Single and paired changes in a nanobody against a DUF1344 protein

The target is a DUF1344 domain-containing protein from Pseudaminobacter manganicus.

Target sequence: MVMSIPVSADTAEGTIRQIDLEALTMTLSDGRTYKLPGEINLDGLSVGMAVIVAYEEAGGENRITDMVFLDD

Starting nanobody, numbered sequentially along the chain: QVQLQESGGGLVQAGGSLRLSCAASGNIIYVGDWGWYRQAPGKEREFVAGIVGSVTDYADSVKGRFTISRDNAKNTVYLQMNSLKPEDTAVYYCAAYIPIFNALYWGQGTQVTVSS

The two are predicted to dock like this:
């Protein structure tokens, strides 16, 4: 069953410092780079947004599995 | 705070089709883990279909007839239900697991009734 409760996910909080549309990556204010999901709606992302991401570390990449924005 | 809202349920004759939708609202940019469940009167809620990233899974009773899909721009998951049978009659619930909130969210459900 795909909806079983998984083990805790890694999360990170920060502001978006850079978005690389060719690599499909995003750098947060923590200095780390995260791989965006290939089907994400990029229109909702901008530099300076405060976000929290959940991610999985695989193959030297931090691949985003979930993302939320933070209101002021 | 996240809310899920199902739509698209109704009454349909056996052999017919329906498409269910479930939209997430709140401070969500991307949800990776969605599911559809159903509950018939007097029965336990059961898994129907799930999608995690691009990977899908289905209960044996619906394989080949139901298709789960997602539209990430709308934070919406769909269930296309074809070749419906009376035994598919149930309240259908969508679910989303959001690890940032360490929470499993459920919609209120939508009724699907399949008449013979």
């Amino acid at each position: 069953m795909v909806m079983s409760i998984p083990v805790s996910a890694d999360t990170a909080e920060g502001t978006i410092r850079q978005i690389d549309l060719e690599a499909l990556t995003m750098t947060l204010s923590d200095g780390r780079t995260y791989k965006l999901p290939g089907e994400i709606n990029l229109d909702g992302l901008s530099v300076g947004m405060a976000v929290i991401v959940a991610y999985e570390e695989a193959g030297g990449e931090n691949r985003i599995t979930d993302m939320v924005f933070l209101d002021d | 705070q996240v809310q899920l809202q199902e739509s698209g349920g109704g009454l349909v004759q056996a052999g017919g089709s329906l498409r269910l939708s479930c939209a997430a609202s709140g401070n969500i940019i991307y949800v990776g883990d969605w599911g559809w469940y159903r509950q018939a009167p007097g029965k336990e809620r059961e898994f129907v279909a799930g999608i995690v990233g691009s990977v899908t899974d289905y209960a044996d009773s619906v394989k080949g007839r139901f298709t789960i899909s997602r539209d990430n721009a709308k934070n919406t998951v769909y269930l296309q239900m074809n070749s419906l049978k009376p035994e598919d009659t149930a309240v259908y619930y969508c679910a989303a697991y959001i690890p940032i909130f360490n929470a499993l969210y459920w919609g209120q459900g939508t009724q699907v009734t399949v008449s013979s």

All structures and effects on binding described here are predicted by computation, and none has been measured.

1. The first candidate changes I to L at position 29, in CDR1, and its predicted affinity is higher than that of the starting nanobody. Both side chains lie against target L45, M67, V68 and F69, and the backbone hydrogen bond to M67 persists. Leucine may fit this hydrophobic patch better, although contacts also shift elsewhere, with binder N72 moving from target E39 to G38 and I40. This candidate becomes the parent sequence, on which further changes are made.

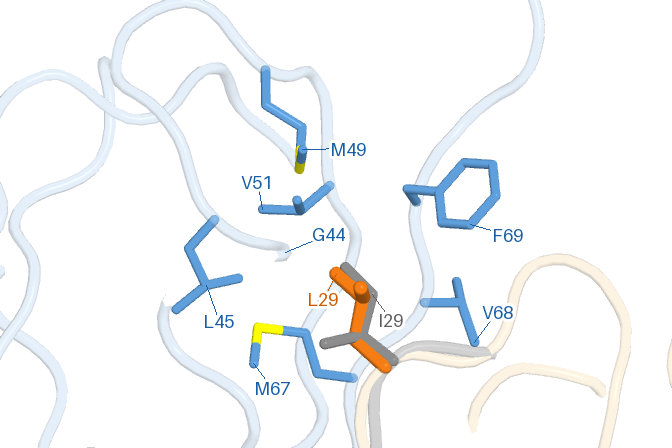
I to L at position 29, with the old side chain gray, the new one orange and target residues, including L45, M67, V68 and F69, blue. These views use one predicted model apiece and draw its polar contacts as dashes; the text counts only contacts that most of the models share.

2. Changing G to L at position 26, in CDR1, makes predicted affinity much lower. Glycine only grazes target F69, and leucine finds no stable partner. Nearby, binder N27 loses a hydrogen bond and its packing with target F69, while binder L29 leaves target L45. Glycine may permit a loop shape that a larger residue disturbs, and it is retained.

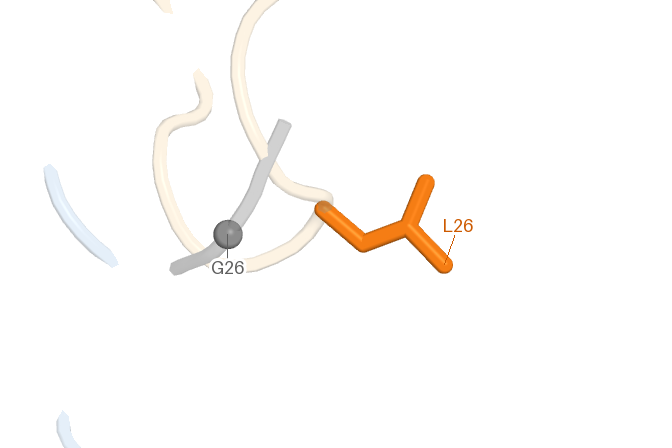
G to L at position 26, with no target residue near enough to be drawn.

3. This candidate combines Y to D at position 30, in CDR1, with I to L at position 100, in CDR3. Predicted affinity is far lower. In the parent sequence, Y30 rests against target P37, I40, T65 and D66, while I100 covers target I52 to A54 and D66 to V68. The candidate cannot be placed reliably on the target. Putting a short, charged side chain beside a partly hydrophobic surface is a plausible cost, but the two effects cannot be separated. Neither change is kept.

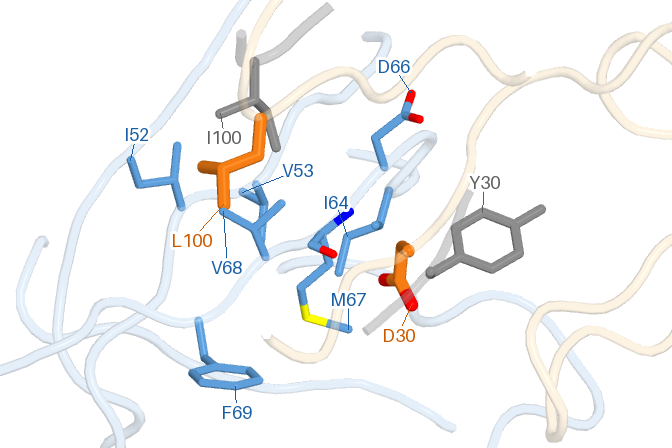
Y to D at position 30 and I to L at position 100, overlaid on the parent sequence's pose near target I52, V53, D66, M67 and V68.

4. With Y to W at position 30 and V to L at position 52, in CDR2, predicted affinity is much lower. The parent sequence's V52 touches target V2, but the candidate's binding geometry is too uncertain to assign new contacts. Both replacements add bulk while preserving general chemical character, so poor fit at either site could be responsible. The parent sequence stands.

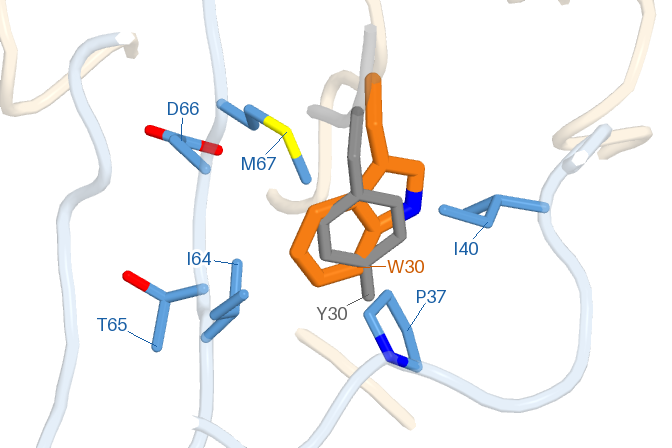
Y to W at position 30, beside target P37, I40, T65 and M67.

5. Next come G to V at position 26 and Y to G at position 30, which together give far lower predicted affinity. No dependable model of the complex emerges. Valine restricts the backbone near target F69, while glycine removes the ring that meets target P37 and I40. Either could unsettle CDR1, and both are discarded.

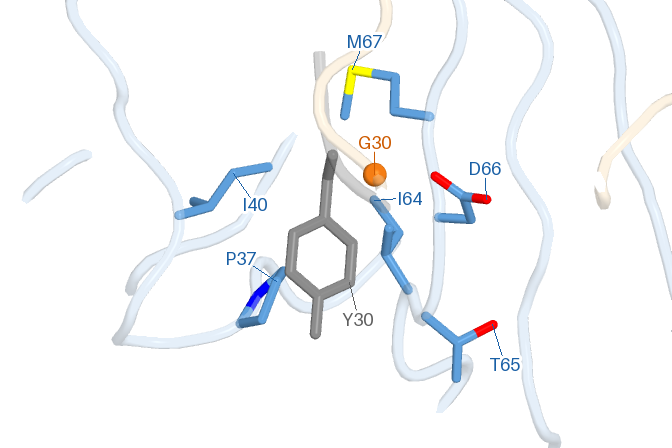
Y to G at position 30, with target P37, I40 and I64 through M67.

6. A change of T to P at position 56, in CDR2, leaves predicted affinity about the same. Threonine's faint contact with target V2 disappears, as do the contacts of binder D57 with target V2 and binder N72 with target I40. These interactions appear to contribute little. The parent sequence keeps T56.

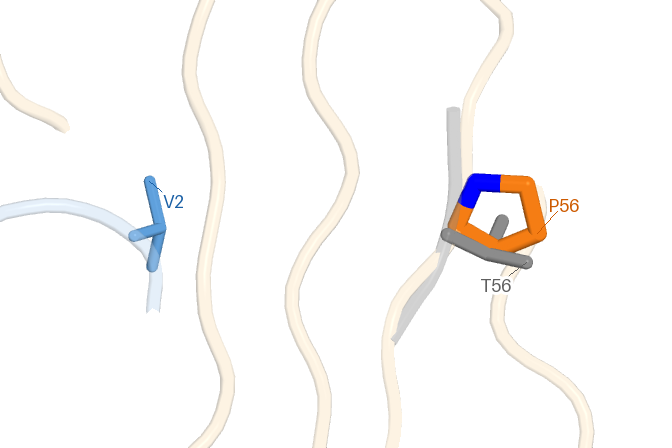
T to P at position 56, near target V2.

7. For Y to P at position 30, predicted affinity is much lower. Besides packing its ring against the target, Y30 makes a backbone hydrogen bond with target M67. Proline lacks both the aromatic ring and a backbone NH, so it could disrupt packing and strand pairing together, although the candidate yields no trustworthy pose to confirm this. Tyrosine stays.

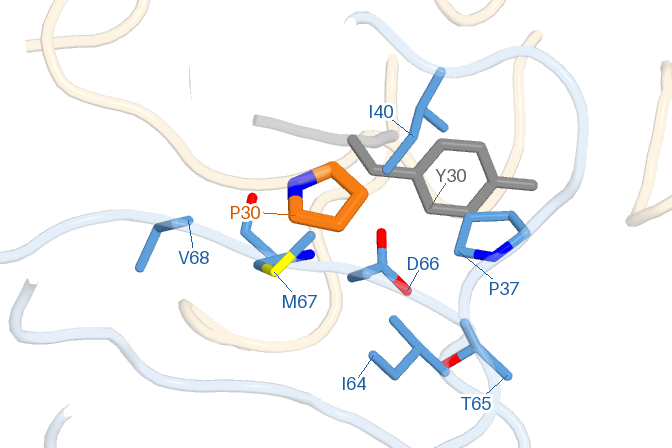
Y to P at position 30, superimposed on the parent sequence's pose beside target P37, I40, T65 and M67.

8. Two CDR3 changes, I to Y at position 98 and N to F at position 102, make predicted affinity far lower. Binder I98 only brushes target D66, whereas tyrosine lies against D66 and V68. Position 102 has no lasting contact in either form. Elsewhere, binder Y30, F47 and D57 lose contact with target D66, M1 and V2, respectively. The added rings may shift the loop or the whole nanobody, but neither can be blamed individually, and the pair is dropped.

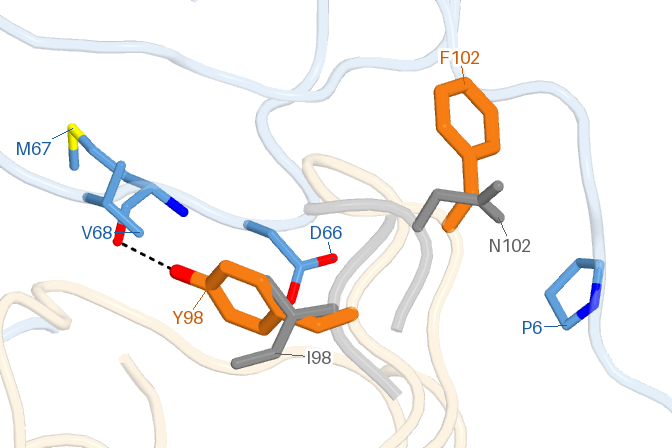
I to Y at position 98 and N to F at position 102, with target P6, D66, M67 and V68.

9. Predicted affinity is lower after a change of I to T at position 28, in CDR1. Isoleucine lightly touches target M67, V68 and F69, and threonine remains just within reach of M67 and V68. So small a difference in contacts does not readily explain the loss. The parent sequence retains I28.

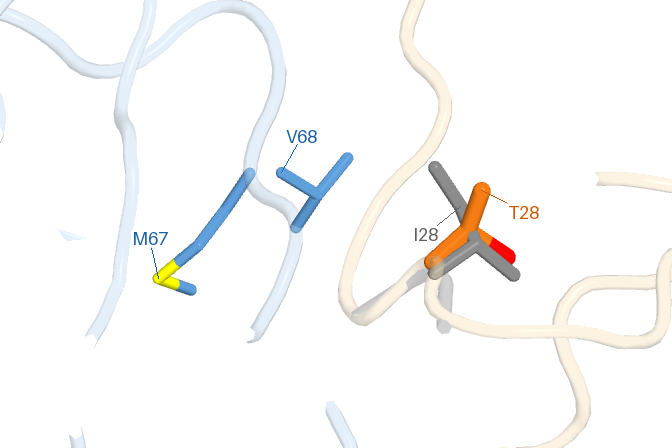
I to T at position 28, next to target M67 and V68.

10. The candidate with I to T at position 51, in CDR2, shows essentially unchanged predicted affinity. Isoleucine has no regular partner on the target, and threonine merely skims target V2. Binder A73 gains contact with target N41 as binder D57 loses it with V2. These peripheral adjustments bring no evident advantage, and the change is not adopted.

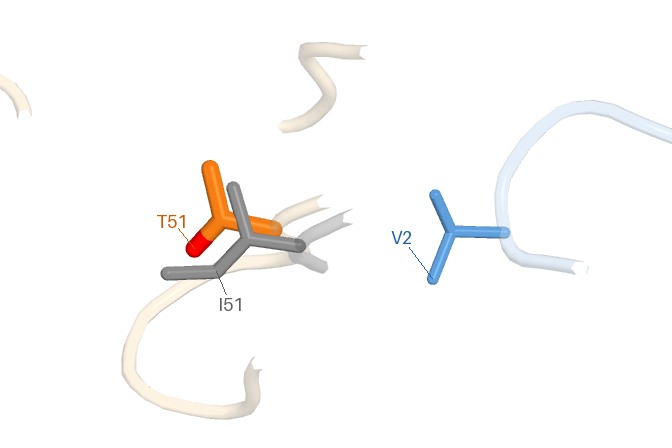
I to T at position 51, near target V2.

11. Changing G to R at position 32, in CDR1, gives higher predicted affinity. Glycine already forms hydrogen bonds through its backbone with target T65 and D66. Arginine preserves these, lays its side chain against T65 and forms a salt bridge with target E56. Binder Y30 also gains packing and a hydrogen bond with target E39. The benefit probably comes from adding a complementary charge while keeping the backbone pairing, perhaps helped by the adjustment around Y30. R32 joins L29 in the parent sequence.

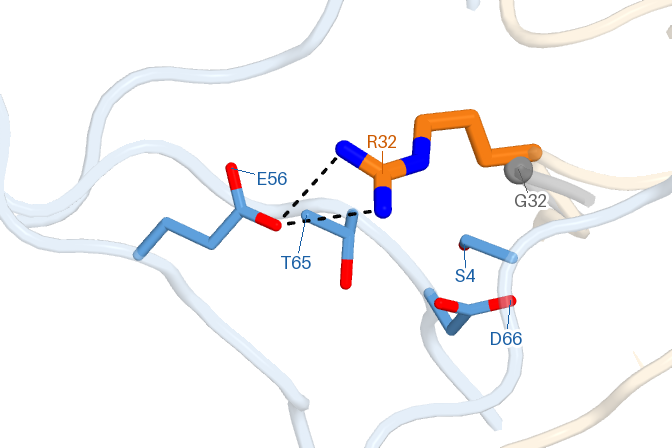
G to R at position 32, with target S4, E56, T65 and D66.

12. With I to V at position 100, predicted affinity is similar to that of the new parent sequence. Valine no longer reaches target M67 but still meets I52, V53, A54, D66 and V68. Its backbone gains a hydrogen bond to target D66 as binder R32 loses one. A smaller beta-branched side chain seems sufficient here, but without a clear gain I100 remains.

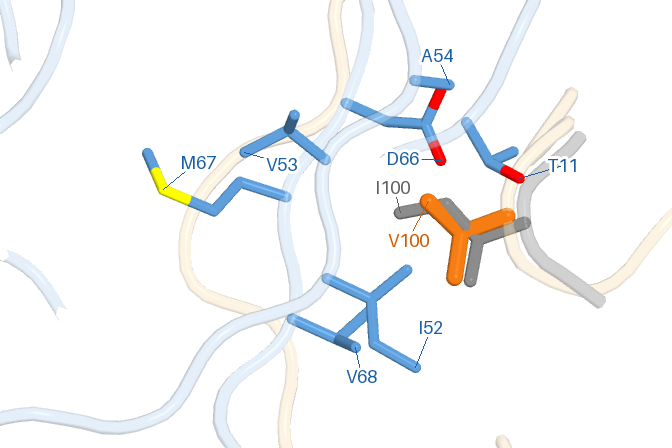
I to V at position 100, among target I52, V53, A54, D66, M67 and V68.

13. A change of P to G at position 99, in CDR3, results in much lower predicted affinity. Proline sits against target A54 and D66, whereas the glycine candidate has no well-defined placement. The proline ring probably both supplies contact and holds the loop in shape for neighboring binder I100. P99 is preserved.

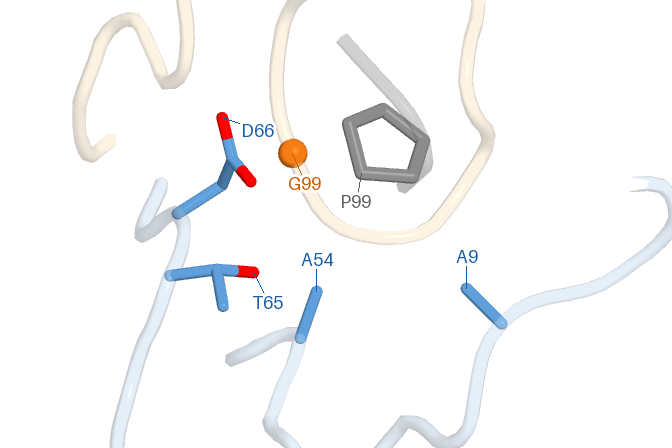
P to G at position 99, overlaid on the parent sequence's pose with target A9, A54, T65 and D66.

14. Predicted affinity hardly moves with V to T at position 31, in CDR1. These similarly shaped residues both make only glancing contact with target T65 and D66, which may explain why the added hydroxyl matters little. Binder F47 loses contact with target M1 at no apparent cost. The parent sequence is left as it is.

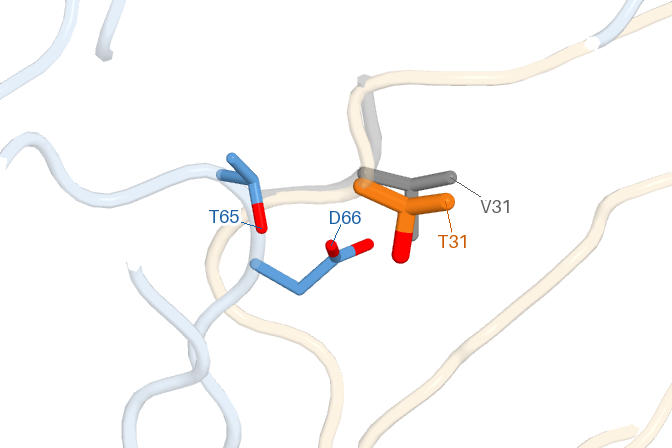
V to T at position 31, beside target T65 and D66.

15. This candidate pairs I to V at position 100 with F to I at position 101, and predicted affinity is far lower. In the parent sequence both CDR3 residues touch target V68, but their replacements cannot be positioned with confidence. Because valine alone is tolerated in candidate 12, the likely cause is loss of the F101 ring, either by itself or combined with the smaller residue at 100. Neither change goes forward.

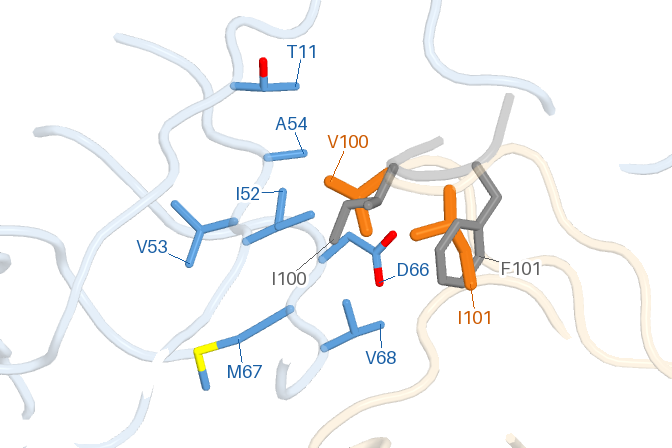
I to V at position 100 and F to I at position 101, near target I52, A54, D66 and V68.

16. Combining V to R at position 52 with I to L at position 98 makes predicted affinity higher. In the current parent sequence V52 has no persistent target contact, and arginine only just reaches target V2. Leucine settles against target D66, which isoleucine only grazes, and a backbone hydrogen bond to D66 passes from binder R32 to binder I100. Closer seating of CDR3 is a reasonable explanation, although neither change is tested alone. Both enter the parent sequence.

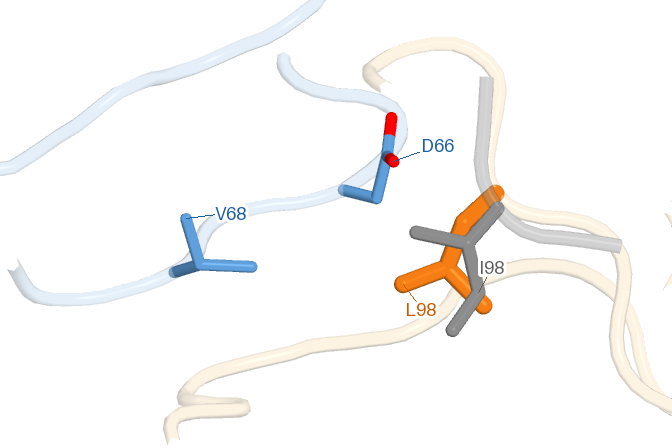
I to L at position 98, with target D66 and V68.

17. For G to R at position 53, in CDR2, predicted affinity is lower. Glycine scarcely meets target E39, while arginine packs against it, without a salt bridge, and donates a hydrogen bond to the backbone of target I64. The added contacts do not account for the result, though loop strain or the cost of partly burying a charge might. G53 is kept.

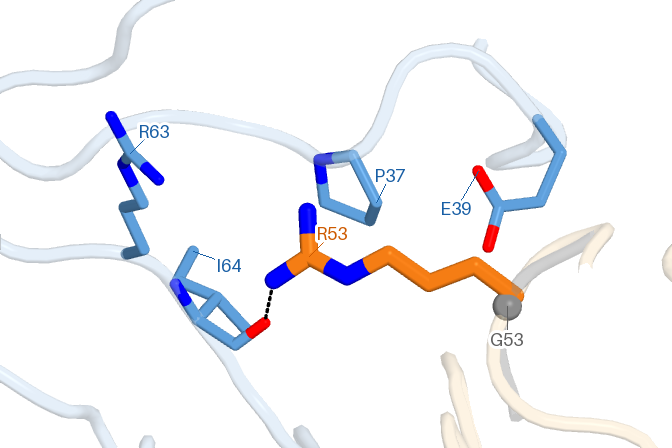
G to R at position 53, near target P37, E39, R63 and I64.

18. A change of Y to F at position 30 makes predicted affinity much lower. Phenylalanine keeps the backbone bond to target M67 and the contacts with P37 and T65. However, it loses the hydrogen bond to target E39 and the packing against E39 and I40, touching I64 instead. Since only a hydroxyl is removed, that group appears to anchor the ring toward the target's loop. The parent sequence keeps Y30.

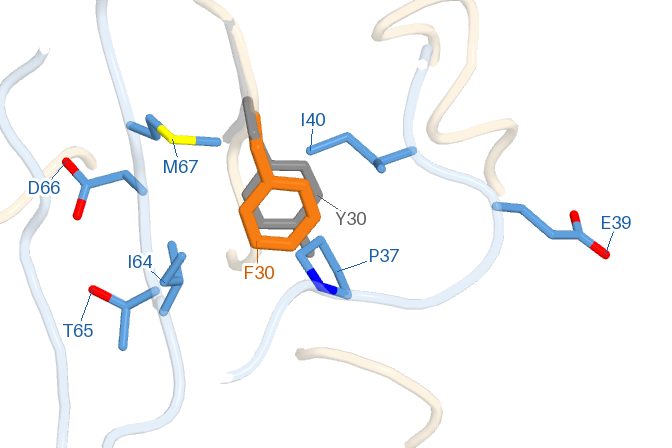
Y to F at position 30, among target P37, E39, I40, I64, T65 and M67.

The best design overall is candidate 16, which has a confidently modelled interface and far higher predicted affinity than the starting nanobody. It carries I to L at position 29, G to R at position 32, V to R at position 52 and I to L at position 98.

Final sequence: QVQLQESGGGLVQAGGSLRLSCAASGNILYVRDWGWYRQAPGKEREFVAGIRGSVTDYADSVKGRFTISRDNAKNTVYLQMNSLKPEDTAVYYCAAYLPIFNALYWGQGTQVTVSS

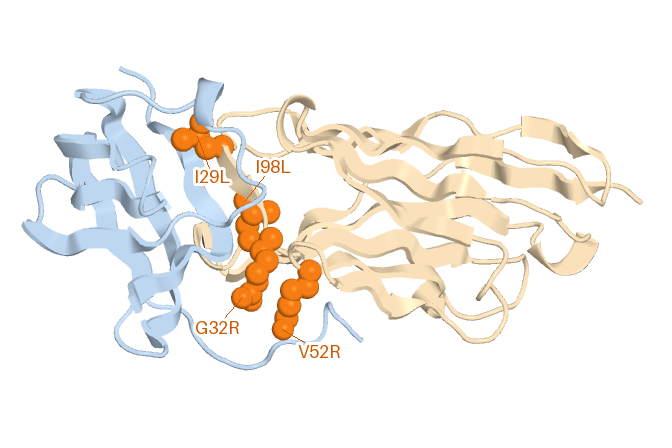
The whole final complex, with the target pale blue, the binder pale orange and the side chains that differ from the start as orange spheres.

Against this target, the predictions favor a CDR1 whose backbone pairs with a target strand, joining binder positions 27, 29, 30 and 32 to target F69, M67 and T65. Leucine at 29 suits the hydrophobic patch formed by target L45, M49 and M67 to F69. Tyrosine at 30 supplies a ring for target P37 and I40 and a hydroxyl for E39, and arginine at 32 complements target E56.

In CDR3, the predictions favor proline at 99, isoleucine or valine at 100 across the target strands bearing I52 and V68, and probably phenylalanine at 101. Leucine at 98 and arginine at CDR2 position 52 are supported only as a pair. The changes tried at binder positions 31, 51 and 56 make little difference.

The predictions argue against replacing binder Y30, putting glycine at 99 or threonine at 28, introducing aromatic rings at 98 and 102 together, and exchanging the glycines at 26 and 53 for bulky residues. Added contact alone is an unreliable guide, since a larger side chain can touch more of the target while predicted affinity falls.